The binder covers a surface of the bacterial protein GlcG made up of an exposed strand edge, the loops at either end of it, and one face of a neighbouring helix.

Target sequence: MNFSLATATTIAQETLLHGQRSGAAPLAVAVLDGGGHPIALMRSDGAGFLRTDIATAKAWGALGMGEPSAQLAIRAQKNPEFFTSLAQVSGGRIALAAGGVLCQGVNGEILGAVGVSGDTADADERCAIAGIQAAGLTAIGGPR

Starting 64-residue minibinder: DADDVTVRYDGDRPYFVARLPGIDLVELFYELGTPDTPAVDAEVRELIRPAARRAERAAAEARR

Backbone model:
């Protein structure tokens, strides 16, 4: 199944709604397709303008490396030299904190990713997971 | 409804830009090959309506 604009919009809206209902700080959410291109970006009132870029970078890095940004953050702590080089190679397009979650379709394919920024990294990730699940899809987040 | 709605371009890729109550930035990117017509614009505007209104419309569709 392709990531439709309607599905991506639902994911973004449900992500922000989950943040609101759970008392999170204002969030930005980015939904990217499998090629790392934006489909839907949304920012709640009060989120800083940079939060949209950070959310995008979490999702982009997750897609580019094939694992949730929570896992990338863990790896970066263990191998900072590689991840410093990765920042240069990517042109600064990767954010190494939880909140970038891969979205898996019903056939197991990776459809894209969702990135969230605005609260703690764990809260960001929970909101992304909630949005993906509200659209009926499987979220691939970091270790619990 | 959206108060400040425009279509912008990222290279040749059009995207819908809006603001909603409580959401000061919405950017929705058209799929490649999607025609830039008033009908497509209206459909995109419907996508950003509150979730409750979308749920009401889905229920109406199920009854058809």
């Amino acid at each position: 199944m392709n990531f439709s604009l309607a599905t991506a919009t639902t994911i973004a809206q449900e992500t922000l709604l989950h943040g609101q209902r759970s008392g999170a700080a204002p969030l930005a959410v980015a939904v990217l397709d499998g090629g790392g291109h934006p489909i839907a970006l949304m920012r709640s009132d009060g989120a800083g303008f940079l939060r949209t870029d950070i959310a995008t970078a979490k999702a982009w890095g997750a897609l580019g490396m094939g694992e949730p940004s929570a896992q990338l953050a863990i790896r970066a702590q263990k191998n900072p030299e590689f991840f410093t080089s990765l920042a240069q190679v990517s042109g600064g397009r990767i954010a190494l904190a939880a909140g970038g979650v891969l979205c898996q379709g019903v056939n197991g394919e990776i459809l894209g990713a969702v990135g969230v920024s605005g609260d703690t990294a764990d809260a960001d990730e929970r909101c992304a997971i909630a949005g993906i699940q509200a659209a009926g899809l499987t979220a691939i987040g970091g270790p619990r | 409804d959206a108060d400040d709605v425009t279509v912008r371009y990222d290279g040749d890729r059009p995207y819908f830009v809006a603001r909603l109550p409580g959401i000061d930035l919405v950017e929705l990117f058209y799929e490649l090959g999607t025609p830039d017509t008033p009908a497509v614009d209206a459909e995109v505007r419907e996508l950003i309506r509150p979730a409750a209104r979308r749920a009401e419309r889905a229920a109406a569709e199920a009854r058809r």

All structures and binding effects here are computed, with none measured in a laboratory.

The binder's third strand pairs with target residues Ile39 to Arg43, while its helix lies along the target's helix. Each trial alters the parent, the best design so far. Residues belong to the binder unless labelled as the target's.

## Trial 1: Position 24

Asp24, on the pairing strand, forms a salt bridge with target Arg43 but lies near the like-charged target Asp45. What does Asp24 to Glu do?

Prediction: The modelled interface improves, and this becomes the parent. Glu24 keeps the bridge, adds contact with target Ser44 and hydrogen-bonds to the backbone of target Gly46. Its extra length probably brings that loop within reach.

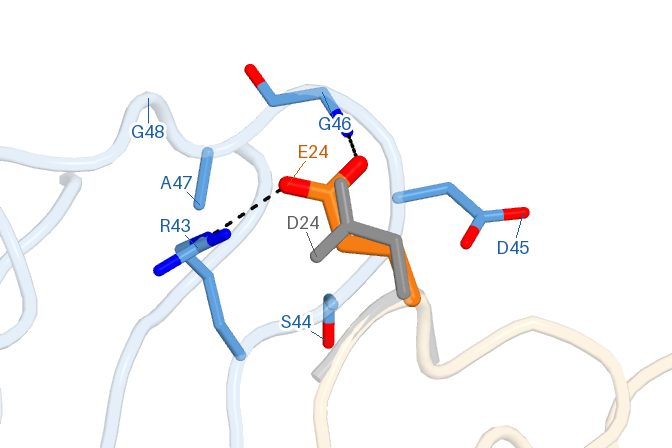
Asp24 to Glu beside target Arg43 to Gly48, with the old side chain gray, the new one orange and target residues blue. In every panel, a dashed line is a polar contact in that particular model; the discussion ignores those that don't recur across predictions.

## Trial 2: Position 61

Glu61, late in the helix, forms a salt bridge with target Arg21. How does Glu61 to Met fare?

Prediction: It is inferior by the score and is dropped. Met61 finds no lasting partner, and losing the charge pair is the likely cost.

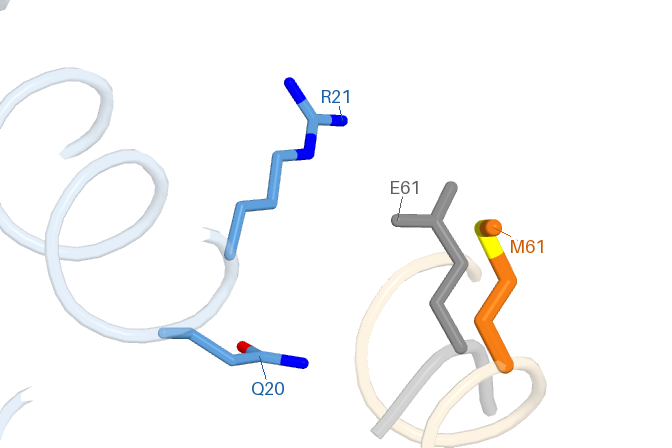
Glu61 to Met near target Gln20 and Arg21.

## Trial 3: Positions 25, 30, 39 and 59

Leu25 rests against target Arg43 and shares backbone bonding with it; Tyr30, Ala39 and Ala59 have no regular partners. What follows from Leu25 to Asn, Tyr30 to Arg, Ala39 to Glu and Ala59 to Leu?

Prediction: The set is predicted to stabilize the complex and is kept. Asn25 preserves the old contacts, Arg30 grazes target Leu5, and Leu59 brushes target Gln20, while Glu24 loses its bond to target Gly46. These small shifts do not explain the gain.

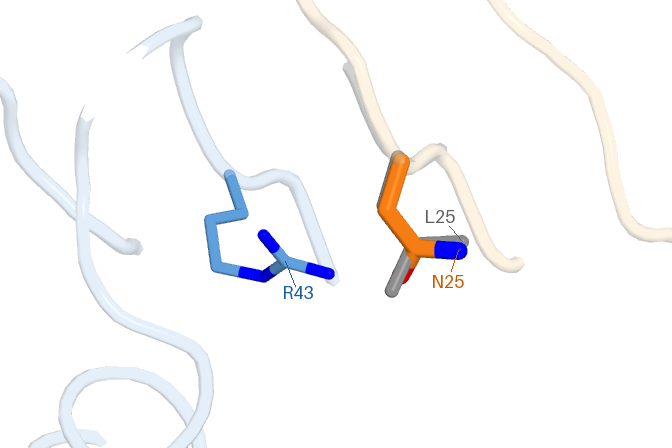
Leu25 to Asn beside target Arg43.

## Trial 4: Positions 1, 14 and 36

Asp1, Pro14 and Asp36 make no lasting contact with the target. Do Asp1 to Met, Pro14 to Tyr and Asp36 to Leu matter?

Prediction: The variant is superior by the score and becomes the parent. None of the new residues engages the target, though Arg54 trades a hydrogen bond to target Gln13 for a salt bridge with target Glu14. Any benefit is probably indirect.

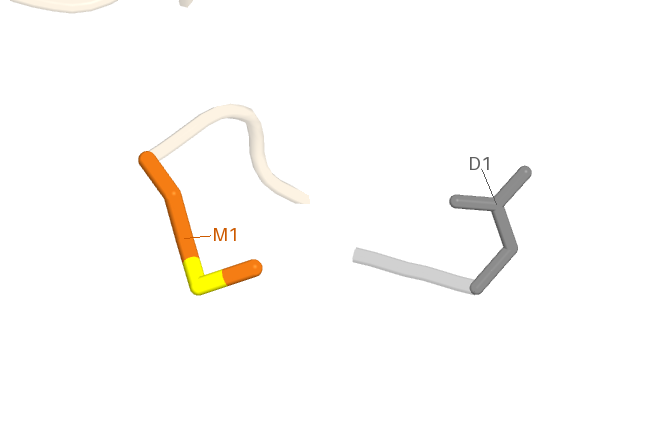
Asp1 to Met, with the old binder laid onto the new pose and no target residue close enough to draw.

## Trial 5: Position 51

Ala51, in the helix, has a backbone hydrogen bond with target Gln13. What happens with Ala51 to Asp?

Prediction: The modelled interface deteriorates sharply, and the parent stays. The variant has no reliable placement on the target. A larger, charged group may fit poorly where the helices meet.

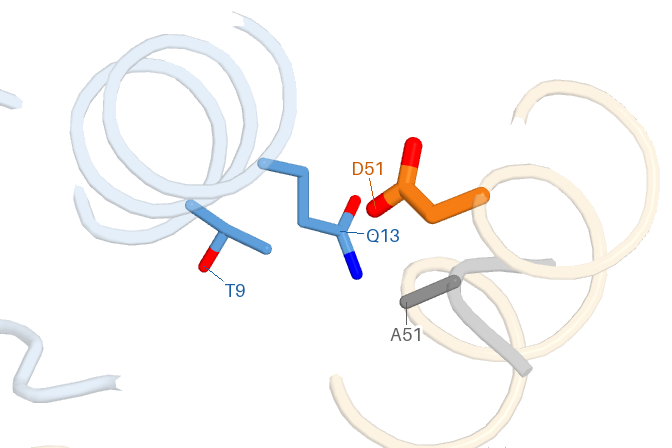
Ala51 to Asp near target Thr9 and Gln13.

## Trial 6: Positions 13, 24, 47 and 54

Arg13 bonds to the backbone of target Pro38, Glu24 and Arg54 bridge to target Arg43 and Glu14, and Leu47 sits against target Leu5 and Ala6. What comes of Arg13 to Ile, Glu24 to Ile, Leu47 to Trp and Arg54 to Tyr?

Prediction: Far inferior by the score, the set is discarded. No dependable binding arrangement emerges. Lost charge pairs and crowding by tryptophan are plausible but inseparable causes.

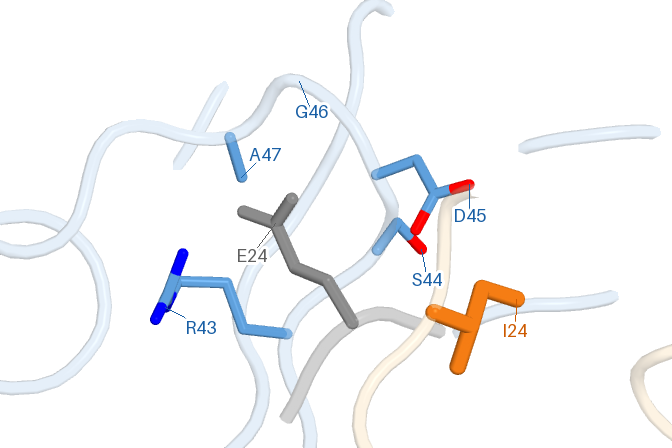
Glu24 to Ile by target Arg43 to Ala47, with the variant laid onto the earlier design's pose.

## Trial 7: Positions 2, 3, 24 and 32

Glu24 still lies between target Arg43 and Asp45, whereas the loop residues Ala2, Asp3 and Leu32 lack partners. What about Ala2 to Pro, Asp3 to Pro, Glu24 to Gln and Leu32 to Pro?

Prediction: The modelled interface improves, giving a new parent. Gln24 hydrogen-bonds to target Arg43 and the backbones of target Ser44 and Ala47, and Arg54 returns to bonding with target Gln13. A neutral amide plausibly avoids repulsion from target Asp45, but the prolines, though outside the interface, may help by stiffening loops.

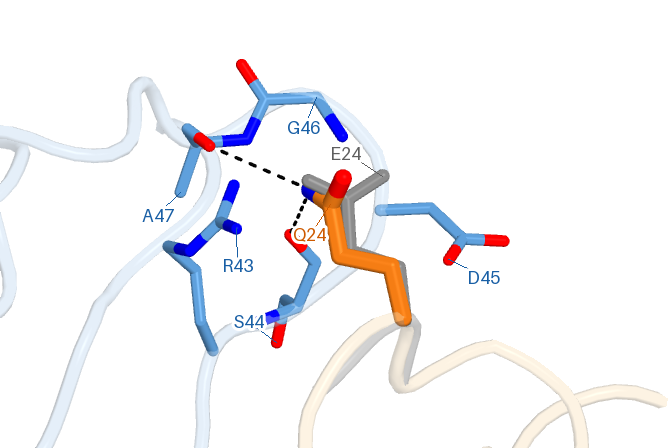
Glu24 to Gln beside target Arg43 to Ala47.

## Trial 8: Position 58

The backbone of Ala58 hydrogen-bonds to target Gln20. What is the effect of Ala58 to Lys?

Prediction: This substitution is expected to destabilize the complex and is not kept. Lys58 reaches target Leu17 but brings positive charge near target Arg21. Repulsion and bulk may explain why Glu61 loses its salt bridge and Ala62 its contact with target Gln20.

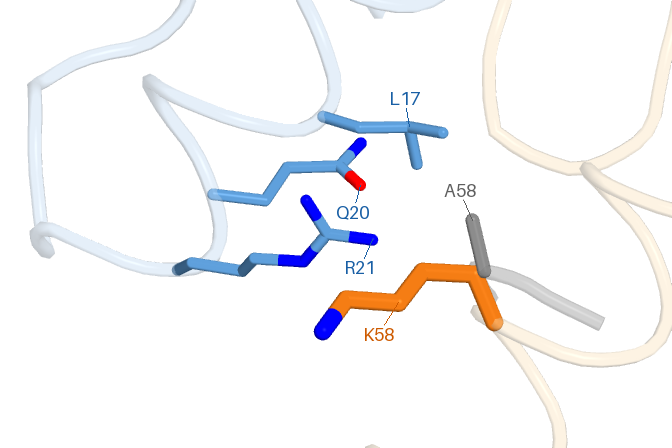
Ala58 to Lys among target Leu17, Gln20 and Arg21.

## Trial 9: Positions 24, 29, 31 and 54

Gln24 bonds to target Arg43 and the following loop, and Phe29 covers target Pro38, Ile39 and Leu41. Glu31 skims target Asn2, and Arg54 bonds to target Gln13. How do Gln24 to Lys, Phe29 to Trp, Glu31 to Tyr and Arg54 to Ala fare?

Prediction: The modelled interface deteriorates greatly, so the parent stands. Lys24 puts like charge beside target Arg43, Trp29 misses target Leu41, and Ala54 scarcely reaches target Gln13. These losses apparently outweigh Tyr31's new contacts with target Asn2, Phe3 and Asp33.

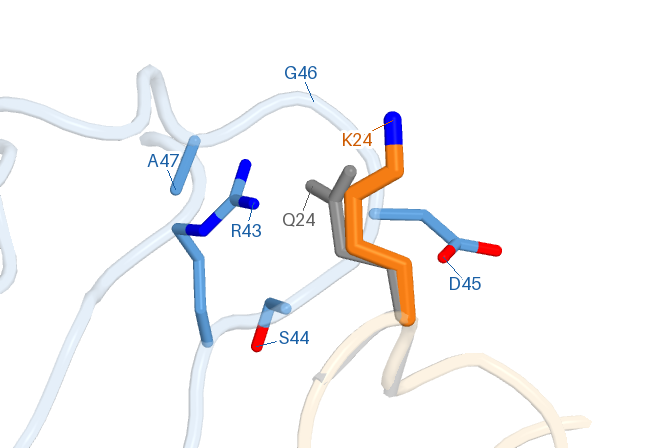
Gln24 to Lys beside target Arg43 to Ala47.

## Trial 10: Positions 13, 25, 28 and 29

Arg13 touches target Pro38, Asn25 pairs with target Arg43, Leu28 nestles against target Leu5 and Ala40, and Phe29 spans target Pro38 to Leu41. What results from Arg13 to Ala, Asn25 to Arg, Leu28 to Arg and Phe29 to Leu?

Prediction: Strong destabilization is predicted, and the set is rejected. The binder's position becomes uncertain. Forcing charge into the nonpolar site at 28 is one possible cause among several.

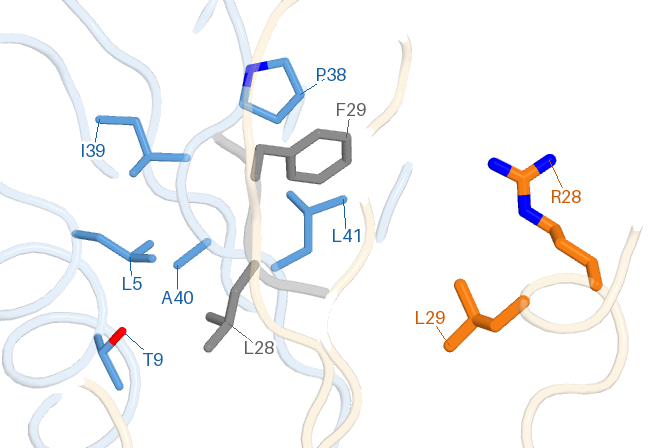
Phe29 to Leu and Leu28 to Arg near target Leu5, Thr9 and Pro38 to Leu41, with the variant laid onto the earlier design's pose.

## Trial 11: Positions 25, 54, 59 and 61

Asn25, Arg54 and Glu61 bond to target Arg43, Gln13 and Arg21 respectively, and Leu59 brushes target Gln20. What do Asn25 to Gln, Arg54 to Gln, Leu59 to Tyr and Glu61 to Lys do?

Prediction: The variant is inferior by the score and is set aside. Gln25 gains hydrogen bonds to target Arg43 and Thr52, Gln54 gains one to target Glu14, and Tyr59 changes little. Lys61 forfeits the salt bridge, a likely contributor given trial 2.

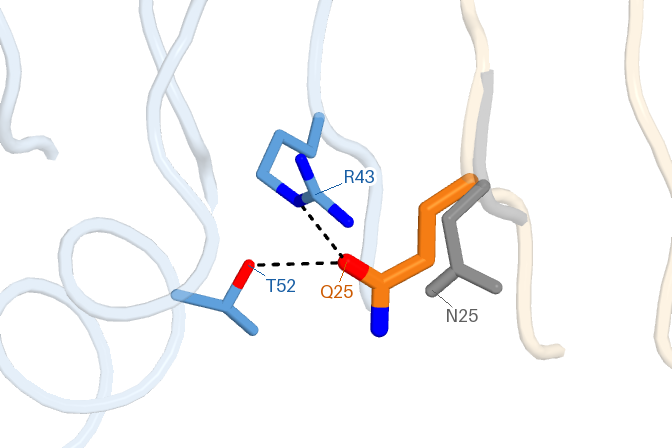
Asn25 to Gln near target Arg43 and Thr52.

## Trial 12: Positions 20, 22 and 55

Leu20 and Ala55 lightly touch target Gln13, and Gly22 shares a backbone bond with target Asp45. What follows Leu20 to Ile, Gly22 to Lys and Ala55 to Ser?

Prediction: The modelled interface deteriorates, leaving the parent in place. Ser55 bonds to target Gln13 and Arg19 bridges to target Asp45, but Ala58, Glu61 and Ala62 lose their hold on target Gln20 and Arg21. That loosening probably outweighs the gains.

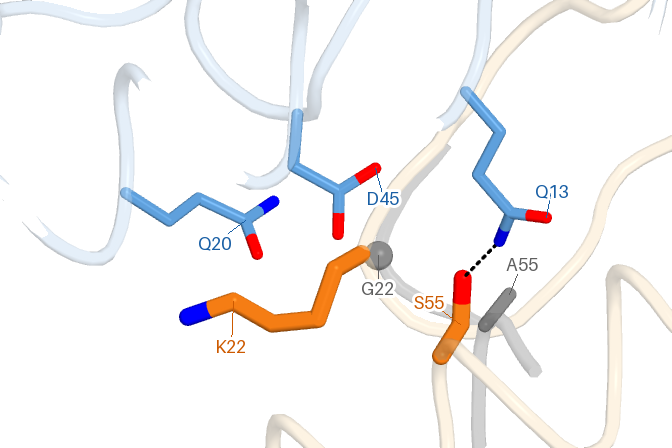
Gly22 to Lys and Ala55 to Ser with target Gln13, Gln20 and Asp45.

## Trial 13: Positions 26, 28 and 62

Val26 contacts target Met42, Leu28 target Leu5 and Ala40, and Ala62 target Gln20. How do Val26 to Leu, Leu28 to Trp and Ala62 to His turn out?

Prediction: They are predicted to destabilize the complex severely and are dropped. All keep their partners and Trp28 adds a bond to target Thr9, but Val44 loses target Leu5. The added bulk may wedge the surfaces apart.

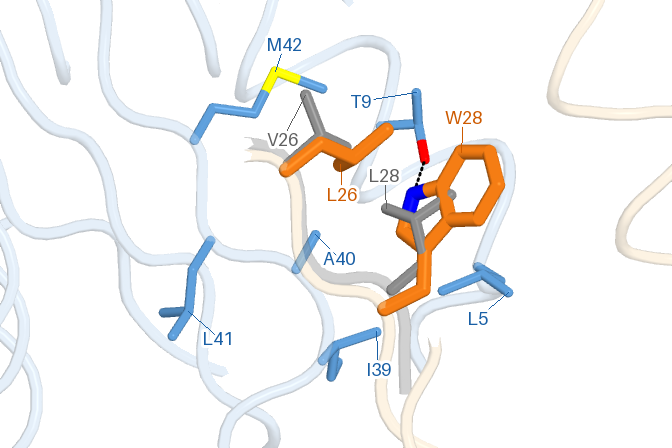
Leu28 to Trp and Val26 to Leu by target Leu5, Thr9 and Ile39 to Met42.

## Trial 14: Position 13

Arg13, in a loop, leans on target Pro38 and bonds to its backbone. What does Arg13 to His change?

Prediction: The score is essentially level, and the parent is retained. His13 keeps the contact without the hydrogen bond, suggesting that this bond adds little.

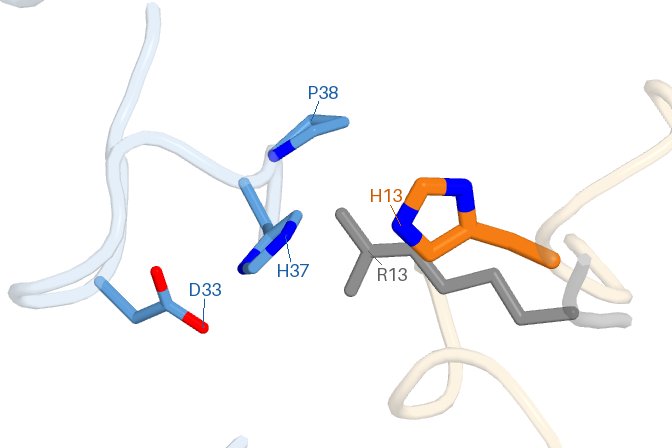
Arg13 to His near target Asp33, His37 and Pro38.

## Trial 15: Position 26

Val26, on the pairing strand, lies against target Met42. What about Val26 to Ile?

Prediction: The modelled interface is about as good as before, so valine stays. Ile26 meets the same residue. Both side chains are nonpolar and branch near the backbone, which likely suits this strand position.

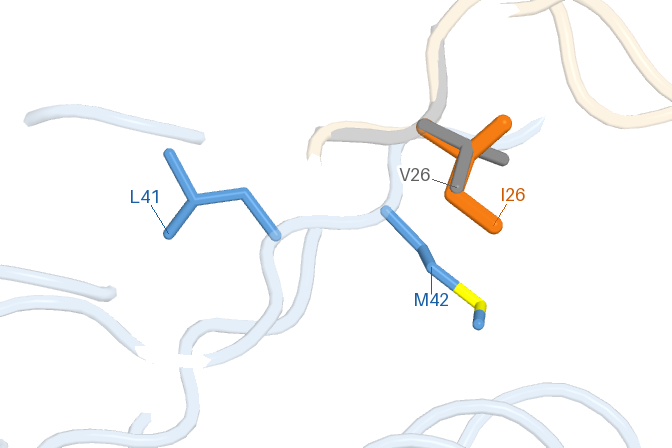
Val26 to Ile beside target Leu41 and Met42.

## Trial 16: Positions 13, 24, 26 and 51

Arg13, Gln24, Val26 and Ala51 engage target Pro38, Arg43, Met42 and Gln13 respectively. What comes of Arg13 to Asp, Gln24 to Met, Val26 to Gly and Ala51 to Lys?

Prediction: By the score this set is much inferior, and it is discarded. The binder shifts, Asp13 disengages, Met24 lacks glutamine's side-chain bonds, and Gly26 hardly meets target Met42. Lys51 reaches target Thr9 and Thr10, but apparently cannot compensate.

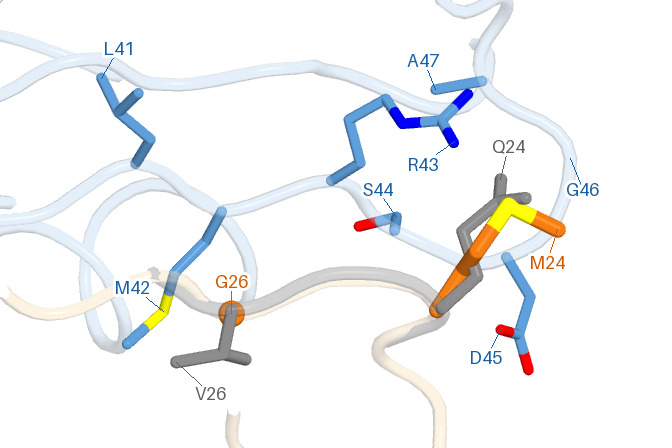
Gln24 to Met and Val26 to Gly along target Leu41 to Ala47.

## Trial 17: Positions 27, 59 and 61

Glu27 pairs with target Leu41, Leu59 grazes target Gln20, and Glu61 bridges to target Arg21. What happens with Glu27 to Tyr, Leu59 to Trp and Glu61 to Ser?

Prediction: The modelled interface deteriorates, and the parent remains. Tyr27 preserves the pairing and Trp59 settles against target Leu17 and Gln20. Ser61 cannot form the salt bridge, again a probable cost.

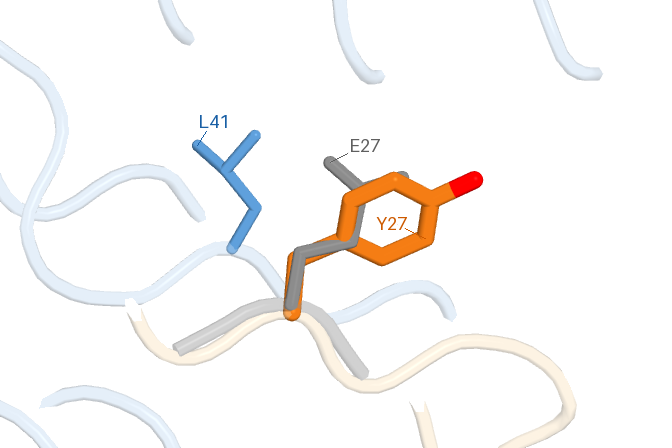
Glu27 to Tyr beside target Leu41.

## Trial 18: Positions 24, 47 and 61

Gln24 bonds to the backbones of target Ser44 and Ala47, Leu47 contacts target Leu5 and Ala6, and Glu61 pairs with target Arg21. How do Gln24 to Glu, Leu47 to Tyr and Glu61 to Leu fare?

Prediction: A large destabilization is expected, and none is kept. Glu24 regains the bridge to target Arg43 but loses those bonds and puts like charge near target Asp45. Tyr47 keeps leucine's partners, while Leu61 has none. Several costs probably add up.

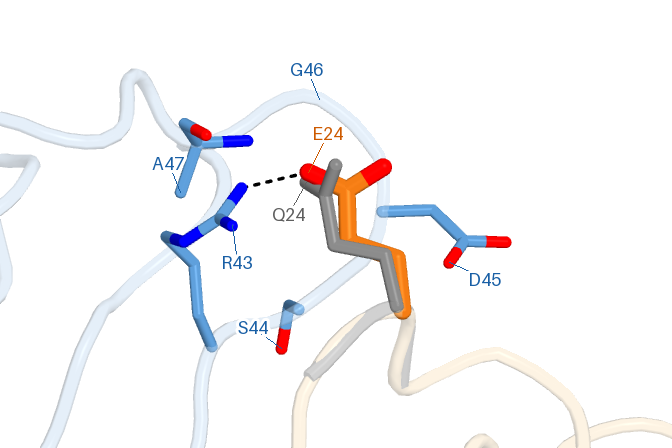
Gln24 to Glu beside target Arg43 to Ala47.

## Trial 19: Positions 22, 25, 29 and 62

Gly22 and Asn25 share backbone bonds with target Asp45 and Arg43, Phe29 covers target Pro38, Ile39 and Leu41, and Ala62 meets target Gln20. What do Gly22 to Tyr, Asn25 to Tyr, Phe29 to Trp and Ala62 to His do?

Prediction: The modelled interface deteriorates markedly, and the set is rejected. Strand pairing survives, but Trp29 again misses target Leu41, His62 only skims target Gln20 and Arg21, and Ala58 loses its hydrogen bond. The larger rings may disturb the fit.

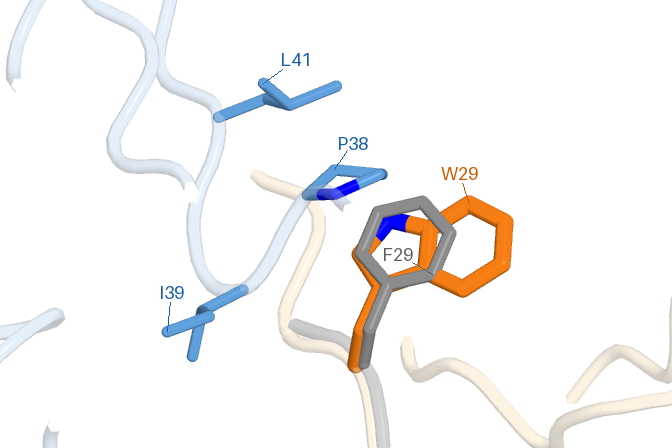
Phe29 to Trp near target Pro38, Ile39 and Leu41.

## The resulting design

The best design comes from trial 7 and also carries the substitutions of trials 3 and 4, with Gln replacing trial 1's Glu24. It is far superior to the start by the score, and its interface is predicted with confidence.

Final sequence: MPPDVTVRYDGDRYYFVARLPGIQNVELFREPGTPLTPEVDAEVRELIRPAARRAERALAEARR

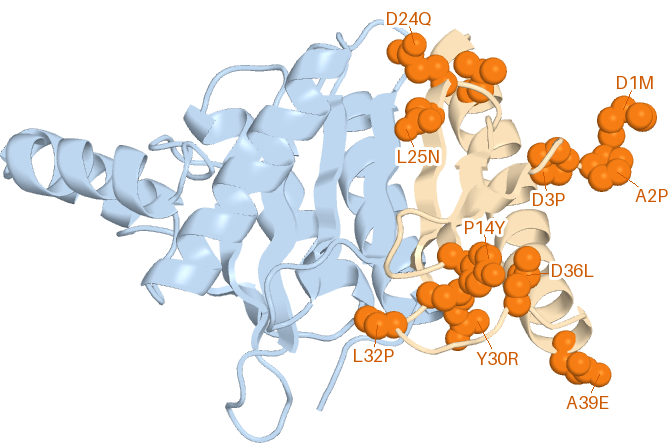
The whole final complex, with the target pale blue, the binder pale orange and side chains that differ from the start as orange spheres.

## What does this target want from a binder?

The predictions favor backbone pairing from binder positions 22 to 29 along target Ile39 to Asp45. At 24 they favor a long polar side chain, with neutral Gln in the best design. Nonpolar contacts come from Val or Ile at 26, Leu at 28 and 47, and Phe at 29, supported by Ile23 and Val44. Arg or His serves at 13.

Along the helix, they favor Ala at 51 and 58, and Glu61 opposite target Arg21; every variant replacing that glutamate fares worse. The best design also keeps Arg54 against target Gln13.

The predictions argue against Asp at 51 and Lys at 58. Bulkier aromatics at 28, 29 and 47, and positive charge at 24, also look unfavorable, although these appear only alongside other substitutions. New contacts are a poor guide when established ones are lost to make them.